# Side-chain changes in a nanobody designed against a Bacteroidota nucleotidyltransferase substrate binding protein

The target was a nucleotidyltransferase substrate binding protein from Bacteroidota, possibly a single domain of it. The site was a helical surface mixing hydrophobic, polar and charged side chains. All structures and binding effects described here were computed, and however credible they seem, none was measured.

Target sequence: MENEDIRWVQRFNNFNKALNSLGVAIEEFREDENDEIVKVGMIKFFEMTYELAWNTMKDYYENQGETGIQGSKDAIKLSFTRGLITDAQKWFDMVDSRKLSVHTYDEDTANEVAKDIVDTYYNLFIQLQTRLQLEKLSS

Starting nanobody: QVQLAESGGGLVQPGGSLRLSCSASGGTGEIQTMGWYRQAPGKQRELVASIVVFPFSPTNYADSVKGRFTISRDNVEKRVYLEMNNLKPEDTAVYYCNALGVFDDYWGQGTQVTVSS

A model of the two together, with the target as the first chain:
Amino acid sequence: MENEDIRWVQRFNNFNKALNSLGVAIEEFREDENDEIVKVGMIKFFEMTYELAWNTMKDYYENQGETGIQGSKDAIKLSFTRGLITDAQKWFDMVDSRKLSVHTYDEDTANEVAKDIVDTYYNLFIQLQTRLQLEKLSS
Amino acid sequence: QVQLAESGGGLVQPGGSLRLSCSASGGTGEIQTMGWYRQAPGKQRELVASIVVFPFSPTNYADSVKGRFTISRDNVEKRVYLEMNNLKPEDTAVYYCNALGVFDDYWGQGTQVTVSS
Repeated sequence: MENEDIRWVQRFNNFNKALNSLGVAIEEFREDENDEIVKVGMIKFFEMTYELAWNTMKDYYENQGETGIQGSKDAIKLSFTRGLITDAQKWFDMVDSRKLSVHTYDEDTANEVAKDIVDTYYNLFIQLQTRLQLEKLSS
Repeated sequence: QVQLAESGGGLVQPGGSLRLSCSASGGTGEIQTMGWYRQAPGKQRELVASIVVFPFSPTNYADSVKGRFTISRDNVEKRVYLEMNNLKPEDTAVYYCNALGVFDDYWGQGTQVTVSS
């Protein structure tokens, strides 16, 4: 019955905080897409939210006895196989965008990553959030 | 503490329509996402639809309700609606409002929707 000490629930709470910050940053970015400071800040919040997302997946399955989750691709693949997420290709595209995000000084790269965050990745995080909300109810 | 007030449930014939409403009051400034979940007798609770209420409003739907149900929000308040059209007997369930914030989440008491001839 005690769920607040469960590692994946604590990580999920931090994921929700990061996702809220990402949402605020996206709103600011939409107001002025040419503001480089806002764009880089949004990309940094994306990176934080991404790291918390796949680590929440990892902690969730480790709580169920899974072993051998060694990185984000492992967590994403297991989550898709077990039905925690859909759109696995979009999540794998996100893995690639996370790698590209270290190159935000390249304007074309930063613009591509920023567009994908706004158009696709934020909604994937929201889908994960609502799905894990149900799992929190069950734990 | 956030309080959720649900309304709009009831008995309806197959093919009919209902509109559910949920409003959040109290310390609502932290709420990011609101949604409708449902639980039929003997089944687990499932997502029906969700909407981000701050800062902008992407929506998500269960496959079983796409094209029939629409979630929407009030522009200035933490209030959401579920427009349910072309209702089927398998939509019969208790419908729960959920509000998810940064620090905590809240559930309504539920409203019964019954679709029966």

Numbering is sequential along each chain and follows no antibody scheme. Every change was made in the binder, and the starting nanobody was the first lead.

## Round 1: F56A

Phe56, in CDR2, lay against the target's Ile26, Arg30 and Tyr122. With alanine there, the design came out behind the current lead in the prediction. It could not be placed reliably on the target, probably because a methyl group covers little of the surface that the ring had occupied.

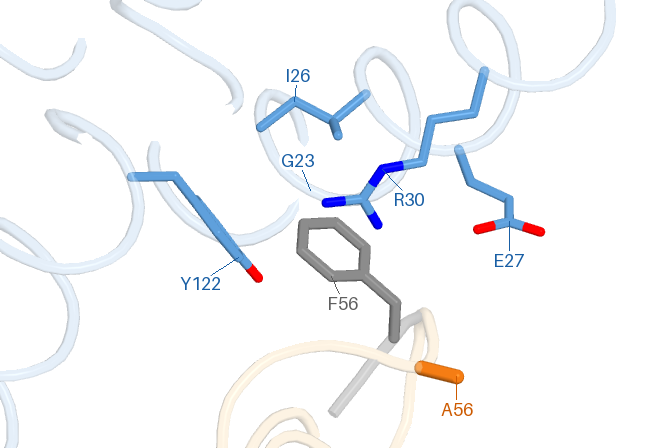
F56A near target Ile26, Arg30 and Tyr122, with the old side chain in gray, the new one in orange and target residues in blue. Dashes in these pictures mark polar contacts in a single prediction; a bond that most other predictions lack is treated as absent in the text.

## Round 2: P55Y

The neighboring Pro55 touched target Gly23 and Glu27. The tyrosine variant was less likely to bind, by the model, and its position was uncertain. So large a ring may fit poorly this close to the helix.

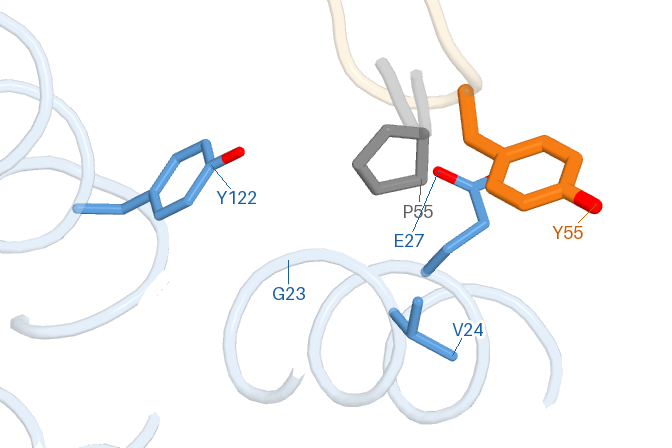
P55Y beside target Gly23, Val24 and Glu27.

## Round 3: T33V/T59N/L100G

Thr33 in CDR1 hydrogen-bonded to target Gln129, which Leu100 in CDR3 also touched, while Thr59 in CDR2 grazed target Asn123. The variant scored far below the current lead. No dependable complex emerged. Removing both a hydroxyl and a hydrophobic side chain around Gln129 may have been costly, although the changes were not separated.

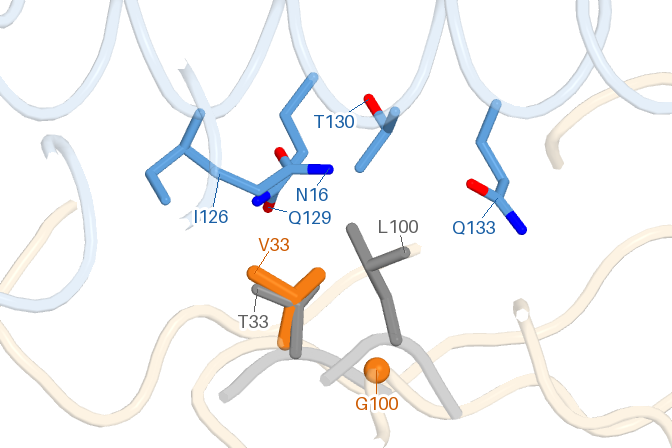
T33V and L100G near target Gln129, with the variant laid onto the earlier pose.

## Round 4: F56M

Methionine replaced the binder ring that met target Ile26, Arg30 and Tyr122. The modelled interaction got weaker, and the binding mode was left unresolved. A flexible hydrophobic chain apparently could not stand in for a flat, rigid one.

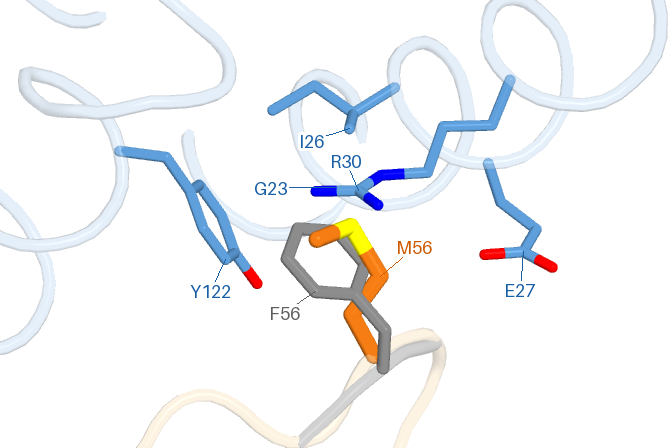
F56M among target Ile26, Arg30 and Tyr122.

## Round 5: Q32E

Gln32, in CDR1, rested against target Asn20. The glutamate variant was greatly inferior by the score and had no trustworthy placement. Glutamate keeps the shape of glutamine but gains a charge and cannot donate hydrogen bonds, which probably suited this neutral polar patch badly.

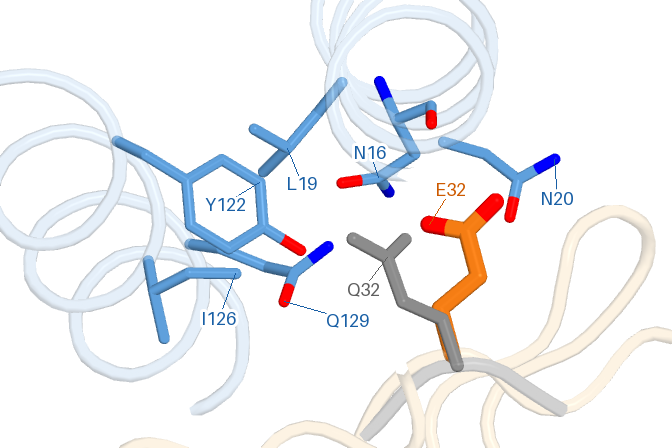
Q32E near target Asn16 and Asn20, superimposed on the earlier pose.

## Round 6: S50Y/V52D/F56V

Within CDR2, Ser50 brushed target Thr130, Val52 contacted Ile126, and Phe56 met Ile26, Arg30 and Tyr122. This combination came out far behind in the prediction, without a settled orientation. A charge beside Ile126, added bulk at position 50 and the missing ring were all possible causes.

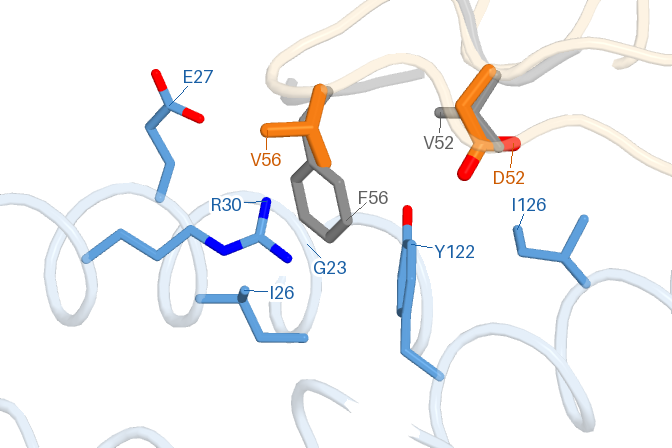
F56V and V52D near target Ile26, Tyr122 and Ile126, overlaid on the earlier pose.

## Round 7: T33F/V52W/F56I

These changes replaced the binder's hydrogen-bond partner for target Gln129, its valine against Ile126 and its ring beside Tyr122. By the model, the variant was much less likely to bind. Its contacts could not be assigned, but large aromatics at positions 33 and 52 may have crowded the interface.

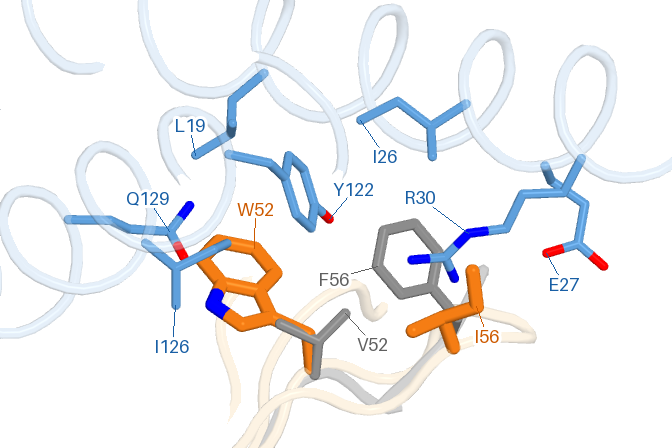
F56I and V52W near target Ile26, Tyr122 and Ile126, with the variant aligned to the earlier pose.

## Round 8: F54V/P58S

In CDR2, Phe54 only skimmed target Val24, whereas Pro58 sat against Tyr122. The pair scored below the current lead, and the docking was unreliable. Serine may have given up both the rigidity of proline and its fit against the tyrosine, though F54V could also have contributed.

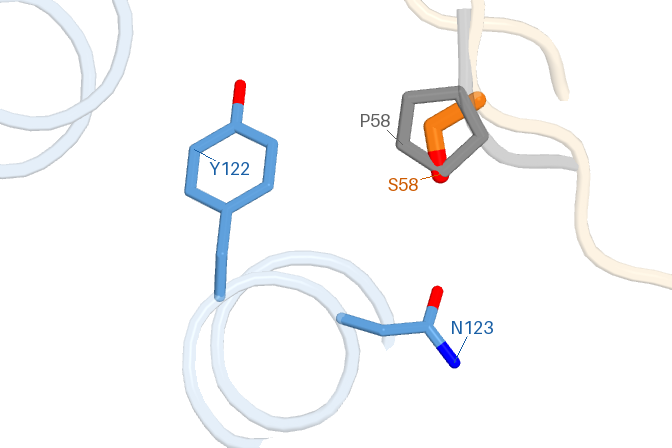
P58S beside target Tyr122 and Asn123.

## Round 9: V53I/F54R/P55V

Along the same loop, Val53 made no lasting contact, Phe54 skimmed target Val24, and Pro55 touched Gly23 and Glu27. The modelled interaction got stronger, and the variant became the current lead.

Arg54 lay along target Gly23, Val24 and Glu27, forming a salt bridge with the glutamate. Val55 hydrogen-bonded to Glu27 through its backbone, which in proline has no amide hydrogen to donate. Ile53 stayed off the target, while binder Gln32 gained hydrogen bonds to the backbone of target Asn16 and Asn20. Better pairing with Glu27 was a likely reason, but no single change could be credited.

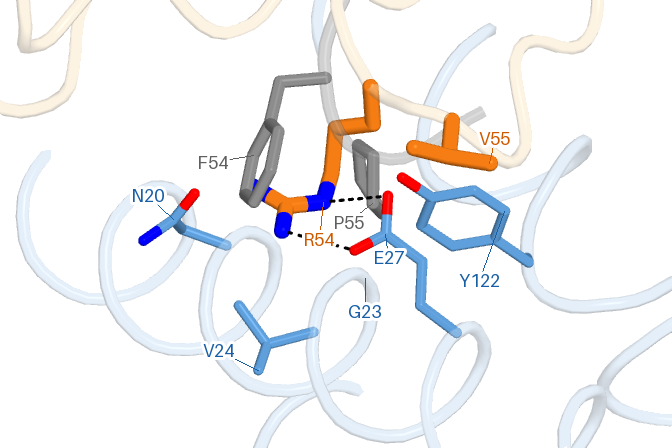
F54R and P55V near target Gly23, Val24 and Glu27.

## Round 10: V52L/L100Q

Binder Val52 contacted target Ile126, and Leu100 now met Gln129 and Gln133. The result was far inferior by the score, with no well-defined complex. Leucine may have been too long at position 52, or glutamine too polar at position 100.

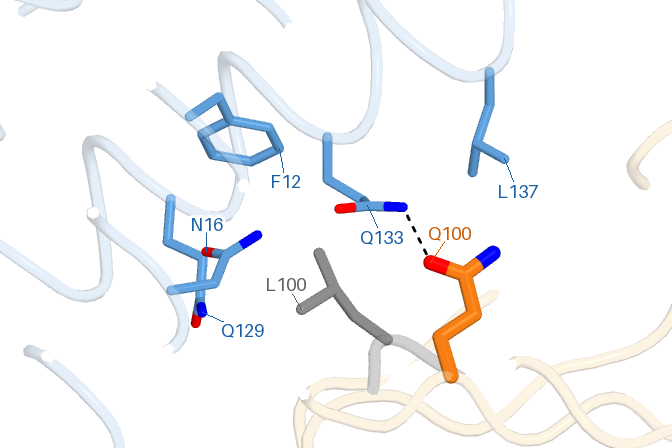
L100Q near target Gln129 and Gln133.

## Round 11: G29F/D105S

Gly29 in CDR1 had no persistent target contact. Asp105 in CDR3 touched and hydrogen-bonded to target Gln133 and formed a salt bridge with Lys136. The variant came out far ahead in the prediction and took over as the current lead.

Ser105 kept the bond to Gln133 without the salt bridge, and Phe29 did not engage the target. Binder Tyr37 also lost a hydrogen bond to the backbone of target Thr130. These contacts did not explain the gain.

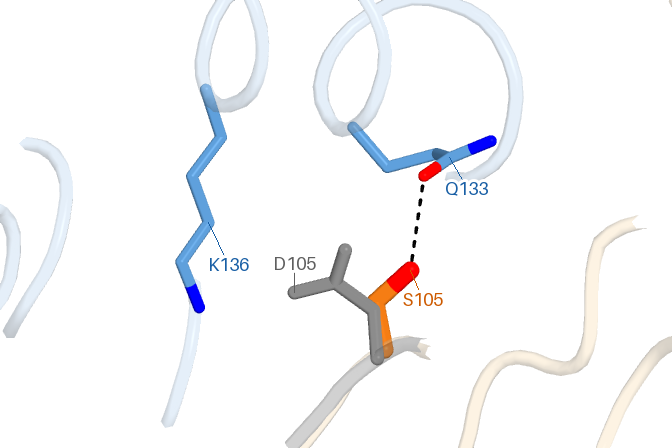
D105S beside target Gln133 and Lys136.

## Round 12: T33W/F56L/N98G

Binder Thr33 and the CDR3 residue Asn98 hydrogen-bonded to target Gln129 and Gln133, respectively, and Phe56 touched Ile26, Arg30, Val118 and Tyr122. The modelled interaction got much weaker, and no credible arrangement was found. Losing these polar side chains together with the ring at position 56 probably removed too much support.

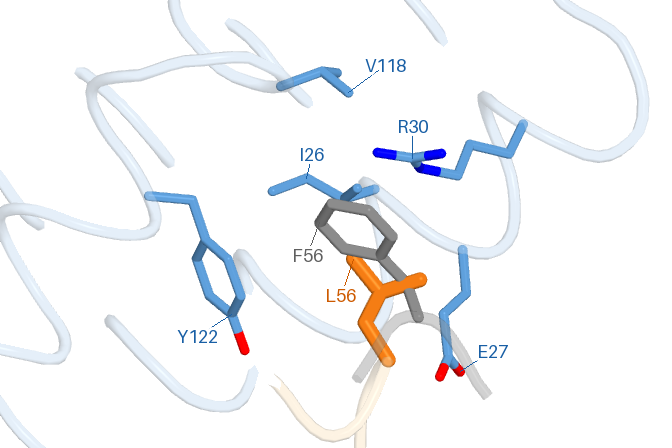
F56L among target Ile26, Arg30, Val118 and Tyr122.

## Round 13: L100I

Binder Leu100 lay against target Gln129 and Gln133. Its isomer scored above the current lead and was carried forward. Ile100 kept those contacts and also reached target Thr130. Binder Tyr37 regained its bond to the Thr130 backbone, and Asn98 settled against Gln133. Branching nearer the backbone apparently gave a closer fit to this helix.

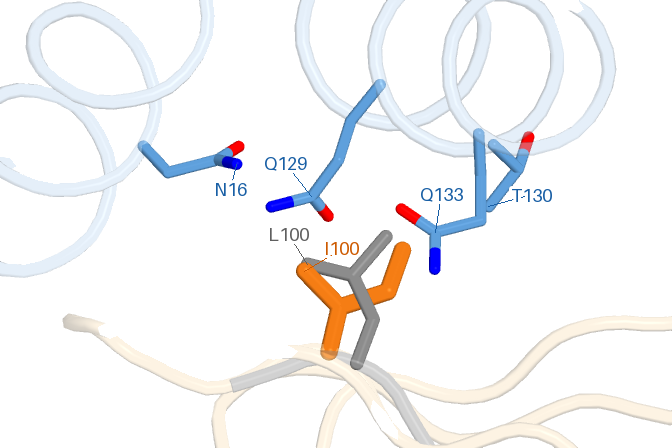
L100I near target Gln129, Thr130 and Gln133.

## Round 14: S50D/F56Y/V102E

Binder Ser50 grazed target Ile126 and Thr130, Phe56 occupied the patch around Tyr122, and Val102 in CDR3 touched Lys17 and Asn20. The variant was far less likely to bind, by the model, and its placement was doubtful. Burying new carboxylates may have outweighed any attraction to Lys17, and the effect of the tyrosine alone remained unknown.

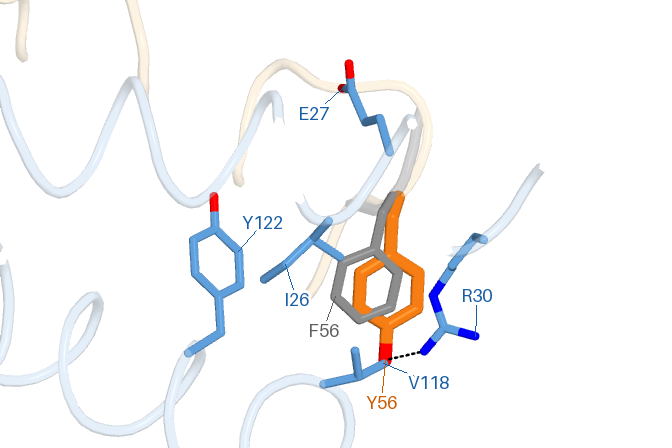
F56Y among target Ile26, Arg30, Val118 and Tyr122.

## Round 15: S50M

Methionine replaced the binder serine that lightly touched target Ile126 and Thr130. The design scored far below the current lead. Met50 made fuller contact with both residues, but binder Phe103 lost target Lys17, and binder Asp104 came near the like-charged target Glu4. The longer side chain may have pushed the nanobody into a poorer fit.

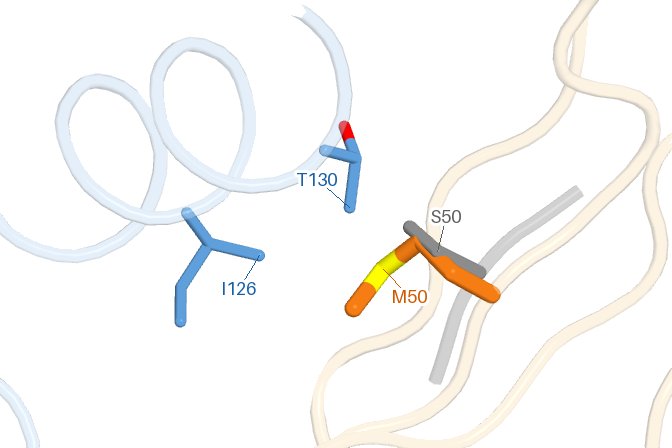
S50M beside target Ile126 and Thr130.

## Round 16: S50F/N98M

Binder Ser50 sat at the edge of target Ile126 and Thr130, and Asn98 rested against Gln133. In the prediction, this pair came out far behind. Phe50 covered target Ile126, Gln127 and Thr130, Met98 stayed against Gln133, and binder Phe56 added contact with Glu27. However, framework Asn60 lost its hydrogen bond to target Gln127, suggesting that the added bulk disturbed nearby polar pairing.

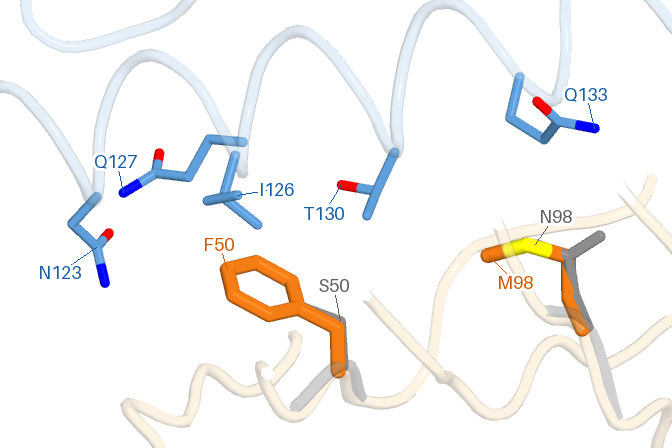
S50F and N98M near target Ile126, Gln127, Thr130 and Gln133.

## Round 17: T33S

Binder Thr33 hydrogen-bonded to target Gln129. With serine, the modelled interaction got much weaker. Ser33 only brushed Gln129, binder Leu47 lost target Thr130, and binder Arg54 lost Val24. Binder Tyr37 gained a hydrogen bond to target Gln133, and Asn98 traded its close fit there for another. The methyl group of threonine probably helped hold its hydroxyl in position.

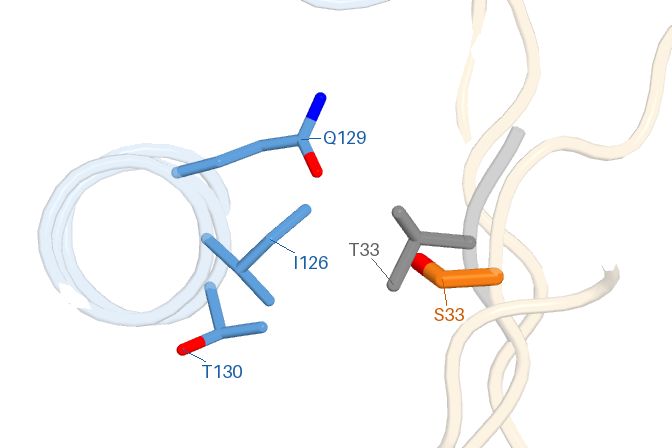
T33S near target Ile126, Gln129 and Thr130.

## Round 18: S50N/I100Y/V102G

In the binder, Ser50 grazed target Ile126 and Thr130, Ile100 met Gln129, Thr130 and Gln133, and Val102 touched Lys17 and Asn20. The variant was greatly inferior by the score.

New hydrogen bonds joined Asn50 to target Thr130, Tyr100 and the Gly102 backbone to Asn16, and binder Tyr37 to Gln133. Tyr100 also lay against Asn16, Gln129 and Gln133. Meanwhile, binder Gln32 and Thr33 lost their hydrogen bonds to the target, and the new ones apparently did not compensate.

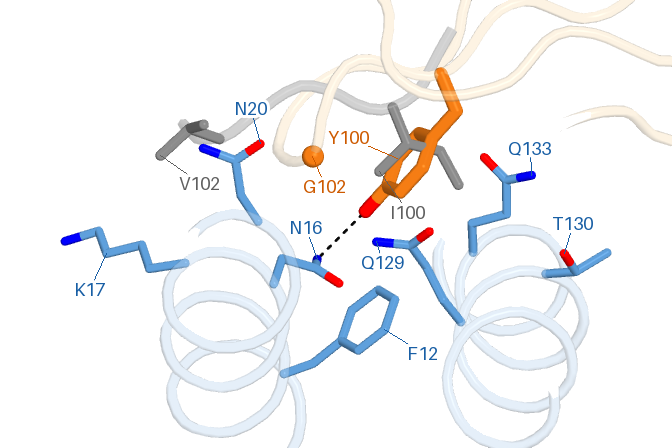
I100Y and V102G near target Asn16, Lys17, Asn20 and Gln129.

## Final design

The best design came from round 13 and carried G29F/V53I/F54R/P55V/L100I/D105S. It came out far ahead of the starting nanobody in the prediction, with a confidently modelled interface.

Final nanobody: QVQLAESGGGLVQPGGSLRLSCSASGGTFEIQTMGWYRQAPGKQRELVASIVIRVFSPTNYADSVKGRFTISRDNVEKRVYLEMNNLKPEDTAVYYCNAIGVFDSYWGQGTQVTVSS

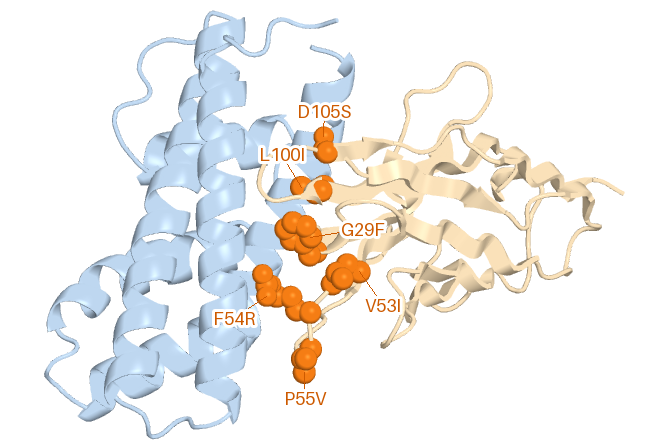
The final complex, with the target in pale blue, the binder in pale orange and side chains that differ from the start as orange spheres.

## What the predictions favored

In CDR2, the predictions favored phenylalanine at binder position 56, against target Ile26, Arg30, Val118 and Tyr122, with compact Val52 on Ile126 and Pro58 on Tyr122. Target Glu27 was well matched by a positive side chain at binder position 54 and a backbone donor at 55, introduced together.

In CDR1, they favored a neutral amide at position 32 for target Asn16 and Asn20, and threonine at 33 for Gln129. In CDR3, isoleucine at 100 suited target Gln129, Thr130 and Gln133. Binder Val102 and Phe103 covered target Lys17, while Asn98 and Ser105 met Gln133, and the salt bridge to Lys136 was dispensable, at least alongside G29F. The unchanged framework contributed Tyr37, Arg45, Leu47 and Trp107 around target Thr130, Leu134 and Leu137, and Asn60 at Asn123 and Gln127.

The predictions disfavored anything larger than serine at binder position 50, a negative charge at 32, tyrosine at 55, and every replacement tried at 33, 52 and 56, although many of these came only in combinations. Extra contacts did not improve the modelled interaction when the established hydrogen bonds of Gln32, Thr33 or Asn60 were lost with them.